# Varying a nanobody against a DUF5678 domain-containing protein

A tyrosine on a lysine-rich helix marked the centre of the site on this target, a DUF5678 domain-containing protein. All structures and outcomes described here were computed predictions, and none was measured in an experiment.

Target sequence: MKAEEFLLKHSQELSKKYAGKYIAVVGDKVVAASRSAVQAYKEAKKKYPKEEIGIFYMPTEEETVTLLWNFRISRGMEGFYQ

Starting nanobody: QWQLVESGGGLVQAGGSLRLSCTASGFTNPINLMAWYRQTAGNEREWVAFIENDGDTDYAKSVKGRFTISRDNAKNTVYLQMNSLKPEDTAVYYCATLFLSRTGLIAREYWGQGTPVTVSS

Structure prediction before any mutation:
């Protein structure tokens, strides 16, 4: 299972725990988190030097709302997802 | 299209030195981190050194004090100066970079083809 599938299955809990941070994912585990993508990557690679690492930014609720608003405006729709 | 090209590998006697180079081209965003990894025959790849855009460096314990990573940002090139080489340093050395997507939401690893280094006793 790729890191993208893990993110989809656990998106709510990951967004709550890691809001505003980058996470480094190996298999189905978050192995590092930081406000810096580089630091999250470095920590993960030091622990798991042989593993493929997925690095993802976890938006805050404020950032998520802003993205949804801009998406709806650019698609001719207005309003927030509740 | 992006490329990472390693060079500078070869045959060297124990105690000797080599300098590896890796040049990055075709990347649309600034490269945030460049790294060296190595792979010995029959083993998986292992981390050797990192260098960040600000010049901050990190080294694996096995090479600290003997290897020096450096970069030339104007040339998008990273170097690995390898001194006091030992037979156990024999490996294929890979350059890698961490590249943030255009949106900054995803970081991806990009890898070179590798340059072989053989250290004879």
């Amino acid at each position: 299972m790729k890191a993208e599938e893990f993110l989809l299955k656990h998106s709510q809990e990951l967004s709550k725990k890691y809001a505003g941070k980058y996470i480094a994912v190996v298999g189905d585990k978050v192995v590092a988190a930081s406000r810096s993508a580089v630091q999250a990557y470095k920590e993960a690679k030091k622990k798991y030097p042989k593993e493929e690492i997925g690095i993802f930014y976890m938006p805050t609720e404020e950032e998520t709302v802003t993205l949804l608003w801009n998406f709806r405006i650019s698609r001719g729709m207005e309003g927030f997802y509740q | 299209q992006w490329q990472l090209v390693e060079s500078g590998g070869g045959l060297v006697q124990a105690g000797g030195s080599l300098r590896l180079s890796c040049t990055a081209s075709g990347f649309t965003n600034p490269i945030n981190l460049m790294a060296w990894y190595r792979q010995t025959a029959g083993n998986e790849r292992e981390w050797v050194a990192f260098i960040e855009n600000d010049g901050d460096t990190d080294y694996a314990k096995s090479v600290k004090g003997r290897f020096t990573i450096s970069r030339d940002n104007a040339k998008n090139t990273v170097y690995l100066q390898m001194n006091s080489l030992k037979p156990e340093d024999t490996a294929v050395y890979y350059c890698a970079t961490l590249f943030l997507s255009r949106t900054g939401l995803i970081a991806r690893e990009y890898w070179g083809q590798g340059t072989p280094v053989t250290v004879s006793s």

Numbering ran sequentially along each chain, not by an antibody scheme. The target's tyrosine, Tyr41, shared its helix with Val38, Lys42, Lys45 and Lys46. All three CDRs and part of the nanobody framework met this helix, while CDR3 also paired with the target strand carrying Ile55 and Tyr57. Each trial mutated the template, meaning the best nanobody up to that point.

## Trial 1: p.Ile106Tyr

Ile106 in CDR3 only grazed the target's Ile55 and Phe56. Its mutation to tyrosine was predicted to be beneficial and entered the template. The new ring rested against Phe56, probably covering that aromatic surface better.

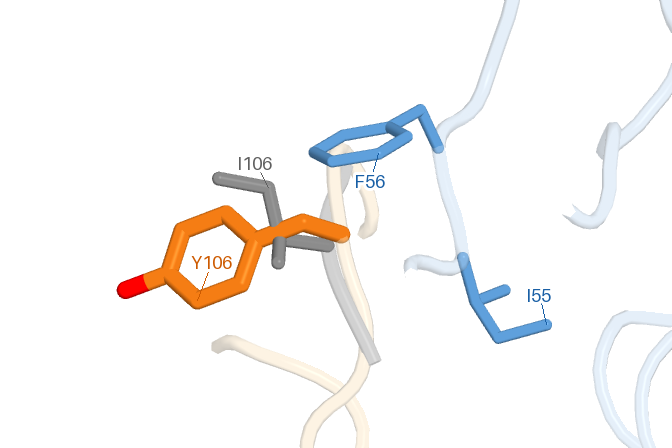
The p.Ile106Tyr mutation, with the old side chain gray, the new one orange, and target Ile55 and Phe56 blue. Dashes in these pictures mark polar contacts in a single prediction; the discussion ignores those that don't recur across predictions.

## Trial 2: p.Asn53Ser

Asn53 in CDR2 had no lasting contact with the target. Serine was neutral in the prediction, so the template kept asparagine. Serine also stayed clear of the target, presumably leaving little to gain or lose.

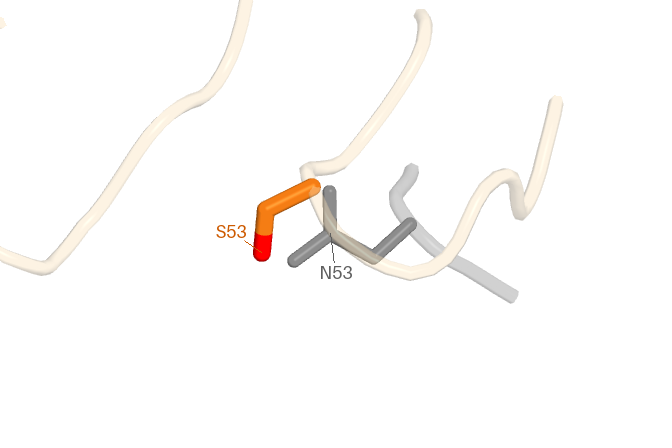
The p.Asn53Ser mutation, with no target residue near enough to draw.

## Trial 3: p.Gly104Leu

Gly104 in CDR3 hydrogen-bonded through its backbone to the target's Tyr22. Leucine came out level in the prediction and was not adopted. The bond persisted, as expected of an interaction requiring no side chain.

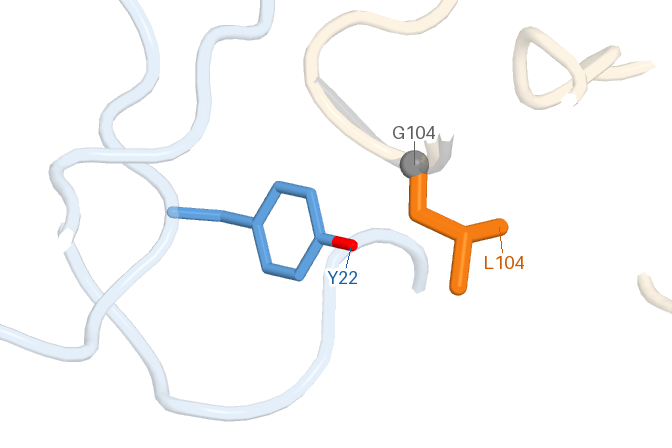
The p.Gly104Leu mutation beside target Tyr22.

## Trial 4: p.Leu33Asn and p.Tyr106Met

Leu33 in CDR1 lay against the target's Val38, Tyr41 and Lys42, and the binder's Tyr106 against target Phe56. The double mutant came out far behind in the prediction. It could not be placed reliably on the target. Polar asparagine may have suited the nonpolar helix patch poorly, but neither mutation was tested alone.

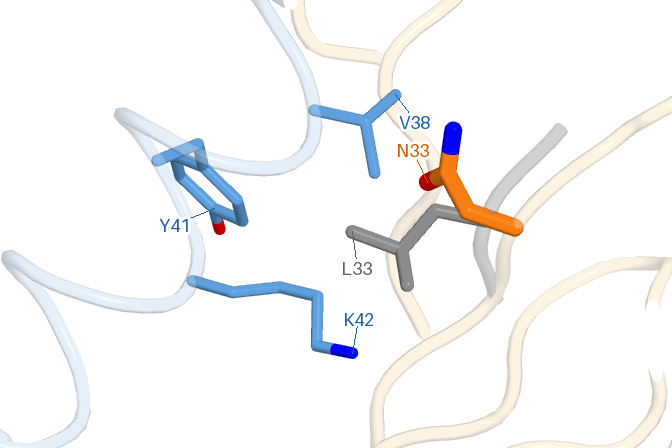
The p.Leu33Asn mutation, overlaid on the template's pose, with target Val38, Tyr41 and Lys42.

## Trial 5: p.Gly104Phe

Phenylalanine next replaced Gly104, the CDR3 backbone partner of target Tyr22. This was predicted to be neutral, and the template stood. The hydrogen bond again survived, suggesting that this position tolerated bulk without profiting from it.

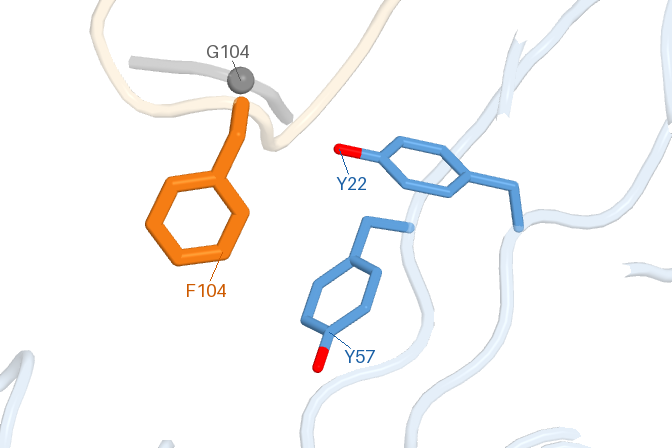
The p.Gly104Phe mutation with target Tyr22 and Tyr57.

## Trial 6: p.Phe50Leu and p.Asp58Gly

In CDR2, Phe50 leaned on the target's Tyr41, Lys42 and Lys45, while Asp58 formed salt bridges to its Lys42 and Lys46. Together, the mutations were predicted to be strongly deleterious. No dependable binding geometry emerged, plausibly because an aromatic face and a complementary charge disappeared at once.

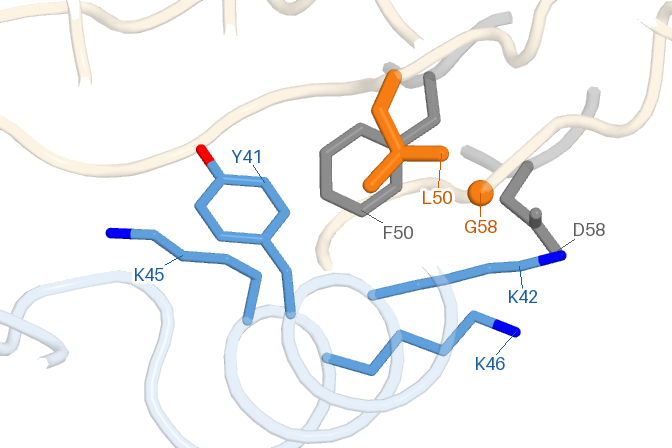
The p.Phe50Leu and p.Asp58Gly mutations with target Tyr41, Lys42, Lys45 and Lys46.

## Trial 7: p.Phe50Met

Methionine replaced the binder's Phe50 ring where it met target Tyr41, Lys42 and Lys45. The variant came out behind in the prediction. Methionine still reached Tyr41 and Lys42 but lost Lys45. A flexible chain probably covered the tyrosine and the lysines' hydrocarbon stems less well than a broad ring.

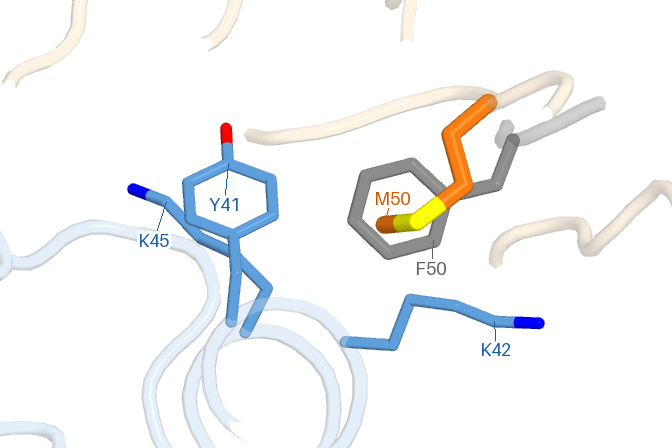
The p.Phe50Met mutation facing target Tyr41, Lys42 and Lys45.

## Trial 8: p.Phe99Val

Phe99 in CDR3 made no consistent contact with the target. Valine came out ahead in the prediction and was carried forward. It did not engage the target either, but the neighbouring Leu100 now touched target Ala37. The loop may have settled differently, although the contacts did not establish a cause.

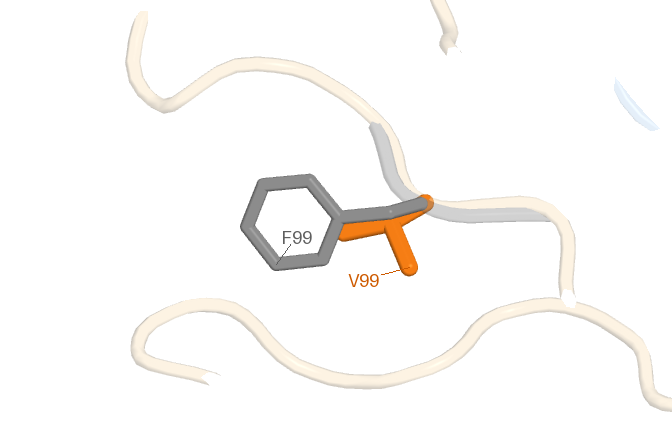
The p.Phe99Val mutation, with no target residue within drawing range.

## Trial 9: p.Glu109Tyr

Glu109 in CDR3 lay against the target's Tyr41, hydrogen-bonded to it, and formed a salt bridge with target Lys45. Tyrosine was predicted to be severely deleterious. The complex became too uncertain to interpret. Likely causes were the lost negative charge and a ring too bulky to reproduce the hydrogen bond.

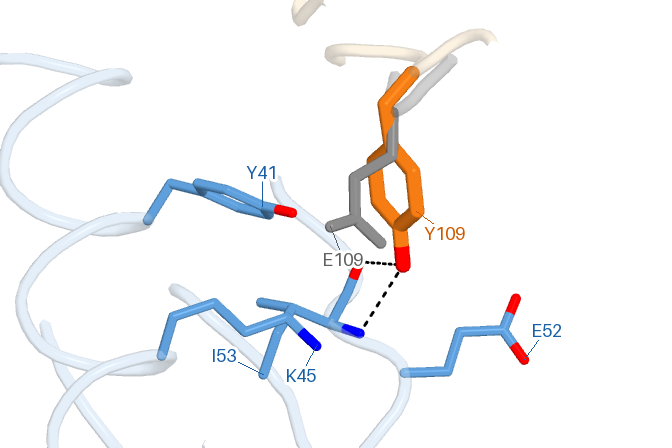
The p.Glu109Tyr mutation with the target's Tyr41, Lys45, Glu52 and Ile53.

## Trial 10: p.Phe50Leu

This time leucine alone replaced Phe50, the CDR2 ring covering target Tyr41, Lys42 and Lys45. The mutation was deleterious in the prediction. Leucine retained only Lys42, while the binder's Leu33 and Leu100 lost touch with target Lys42 and Ala37, respectively. Reduced coverage again seemed responsible. The larger drop in trial 6 suggested that Asp58 also mattered, though the templates differed.

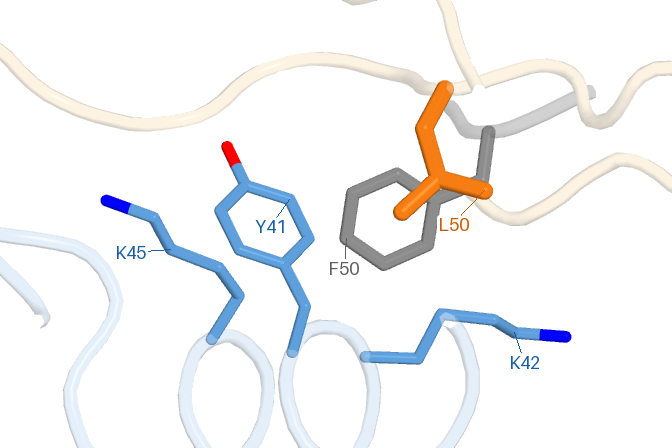
The p.Phe50Leu mutation beside target Tyr41, Lys42 and Lys45.

## Trial 11: p.Leu98Phe

Leu98 in CDR3 nestled against the target's Val38 and Tyr41. Phenylalanine was predicted to be neutral and was not kept. The ring additionally reached target Ala37 and Ile55, and contacts appeared elsewhere with target Lys46, Pro49 and Lys50, but the binder's Leu33 lost Val38. The gains and the loss may have cancelled.

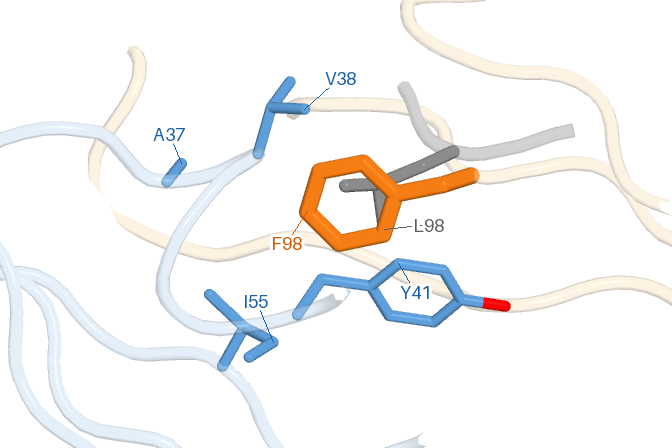
The p.Leu98Phe mutation among target Ala37, Val38, Tyr41 and Ile55.

## Trial 12: p.Glu52His

The binder's Glu52, in CDR2, touched target Val38 and paired its charge with target Lys42. Histidine fell far behind in the prediction. The nanobody's placement became uncertain, probably because a largely uncharged imidazole could not replace the salt bridge.

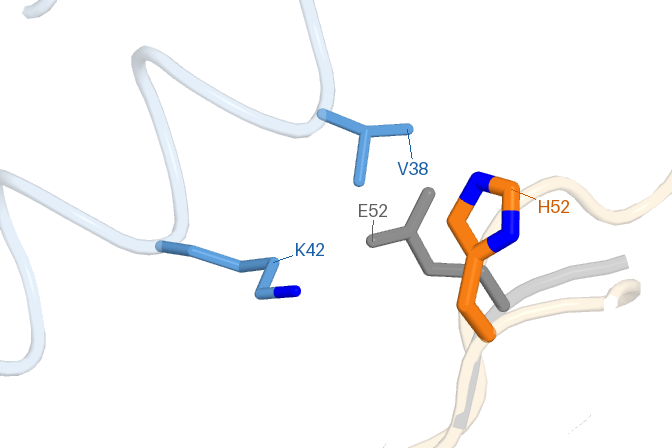
The p.Glu52His mutation with target Val38 and Lys42.

## Trial 13: p.Leu33Lys

Lysine took the place of Leu33, the CDR1 contact with target Val38, Tyr41 and Lys42. The predicted effect was strongly deleterious, and no trustworthy pose remained. A positive charge on a nonpolar patch beside Lys42 was probably costly. A need for hydrophobicity here would also fit trial 4.

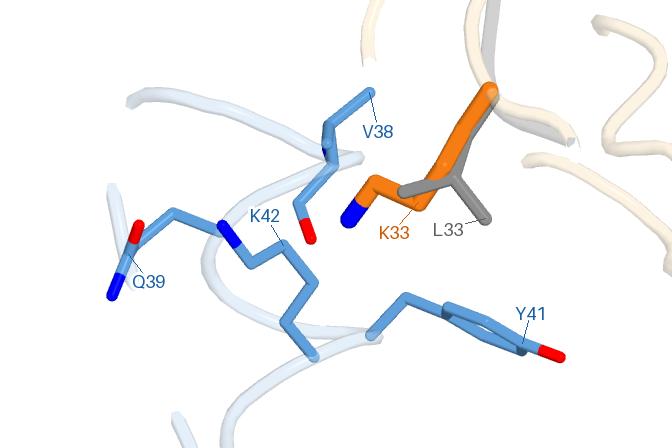
The p.Leu33Lys mutation, overlaid on the template's pose, with target Val38, Gln39, Tyr41 and Lys42.

## Trial 14: p.Leu98Val

Valine shortened the binder's Leu98, which had spanned target Val38 and Tyr41. This variant came out far behind in the prediction. Only the Tyr41 contact remained at this position. Since phenylalanine had been tolerated, the side chain apparently needed enough length to reach both residues.

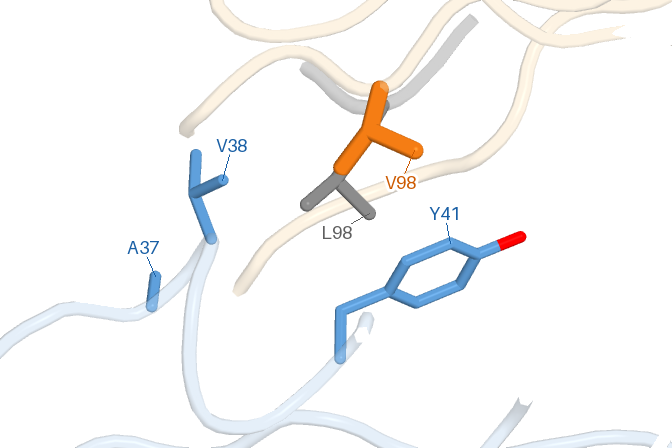
The p.Leu98Val mutation near target Ala37, Val38 and Tyr41.

## Trial 15: p.Ala107Ile

Ala107 in CDR3 sat against the target's Ile55, their backbones joined by a hydrogen bond. Isoleucine was predicted to be highly deleterious. It touched target Ala37 and Ile55, but the backbone bond vanished. The binder's Leu100 lost Ala37, and its Glu109 lost the salt bridge to target Lys45, although framework Trp47 gained contact with that lysine. The branched side chain probably wedged the paired strands apart.

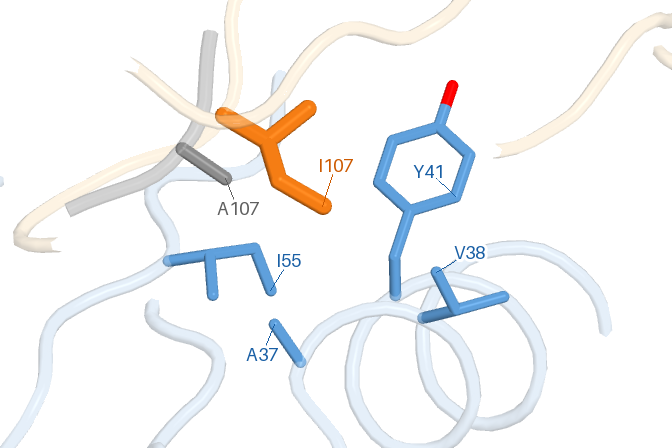
The p.Ala107Ile mutation among target Ala37, Val38, Tyr41 and Ile55.

## Trial 16: p.Asn53Ser and p.Tyr106Ala

The binder's Asn53 had no stable partner on the target, while its Tyr106 rested on target Phe56. The double mutant came out ahead in the prediction and became the template. Ser53 remained out of contact, and Ala106 met target Tyr81 instead of Phe56. The binder's Arg45 and Phe50 gained target Lys50 and Lys46, respectively, while its Leu100 left Ala37.

Serine's earlier neutrality pointed toward alanine as the cause, but alanine was never tested alone. Tyrosine and alanine may have offered alternative fits, the smaller residue letting the nanobody shift.

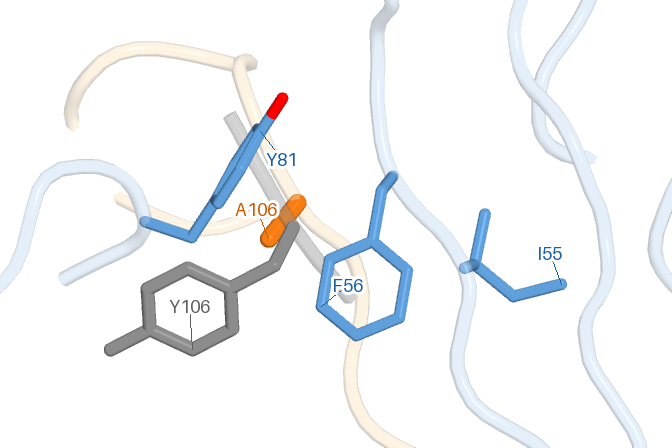
The p.Tyr106Ala mutation with target Ile55, Phe56 and Tyr81.

## The resulting design and the target's preferences

The trial 16 variant was the best overall, carrying p.Asn53Ser, p.Phe99Val and p.Ile106Ala relative to the start. It came out far ahead of the starting nanobody in the prediction, with a confidently modelled interface.

Final nanobody: QWQLVESGGGLVQAGGSLRLSCTASGFTNPINLMAWYRQTAGNEREWVAFIESDGDTDYAKSVKGRFTISRDNAKNTVYLQMNSLKPEDTAVYYCATLVLSRTGLAAREYWGQGTPVTVSS

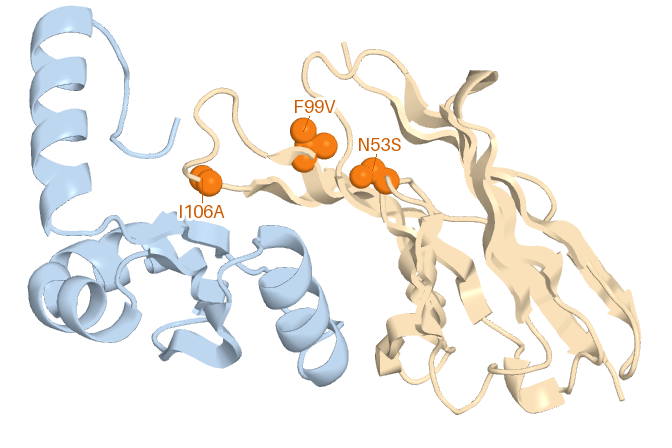
The whole final complex, with the target pale blue, the binder pale orange, and side chains that differ from the start as orange spheres.

The predictions favored hydrophobic cover over the target's Val38 and Tyr41. On the binder, that meant leucine at 33, an aromatic ring at 50, and at least leucine's reach at 98. Around this core they favored acidic binder residues, with Glu52, Glu109 and probably Asp58 needed to meet target Lys42, Lys45 and Lys46. Framework Tyr37 and Trp47 also contacted the helix but were never varied.

Along the target strand, the favored designs paired the backbones of binder Leu105 and Ala107 with target Tyr57 and Ile55, keeping position 107 small. Binder positions 53 and 104 tolerated the substitutions tried, while 99 and 106 offered room for improvement. The predictions argued against polar or positive side chains at 33, loss of the interface acids, smaller residues at 50 or 98, and bulk at 107.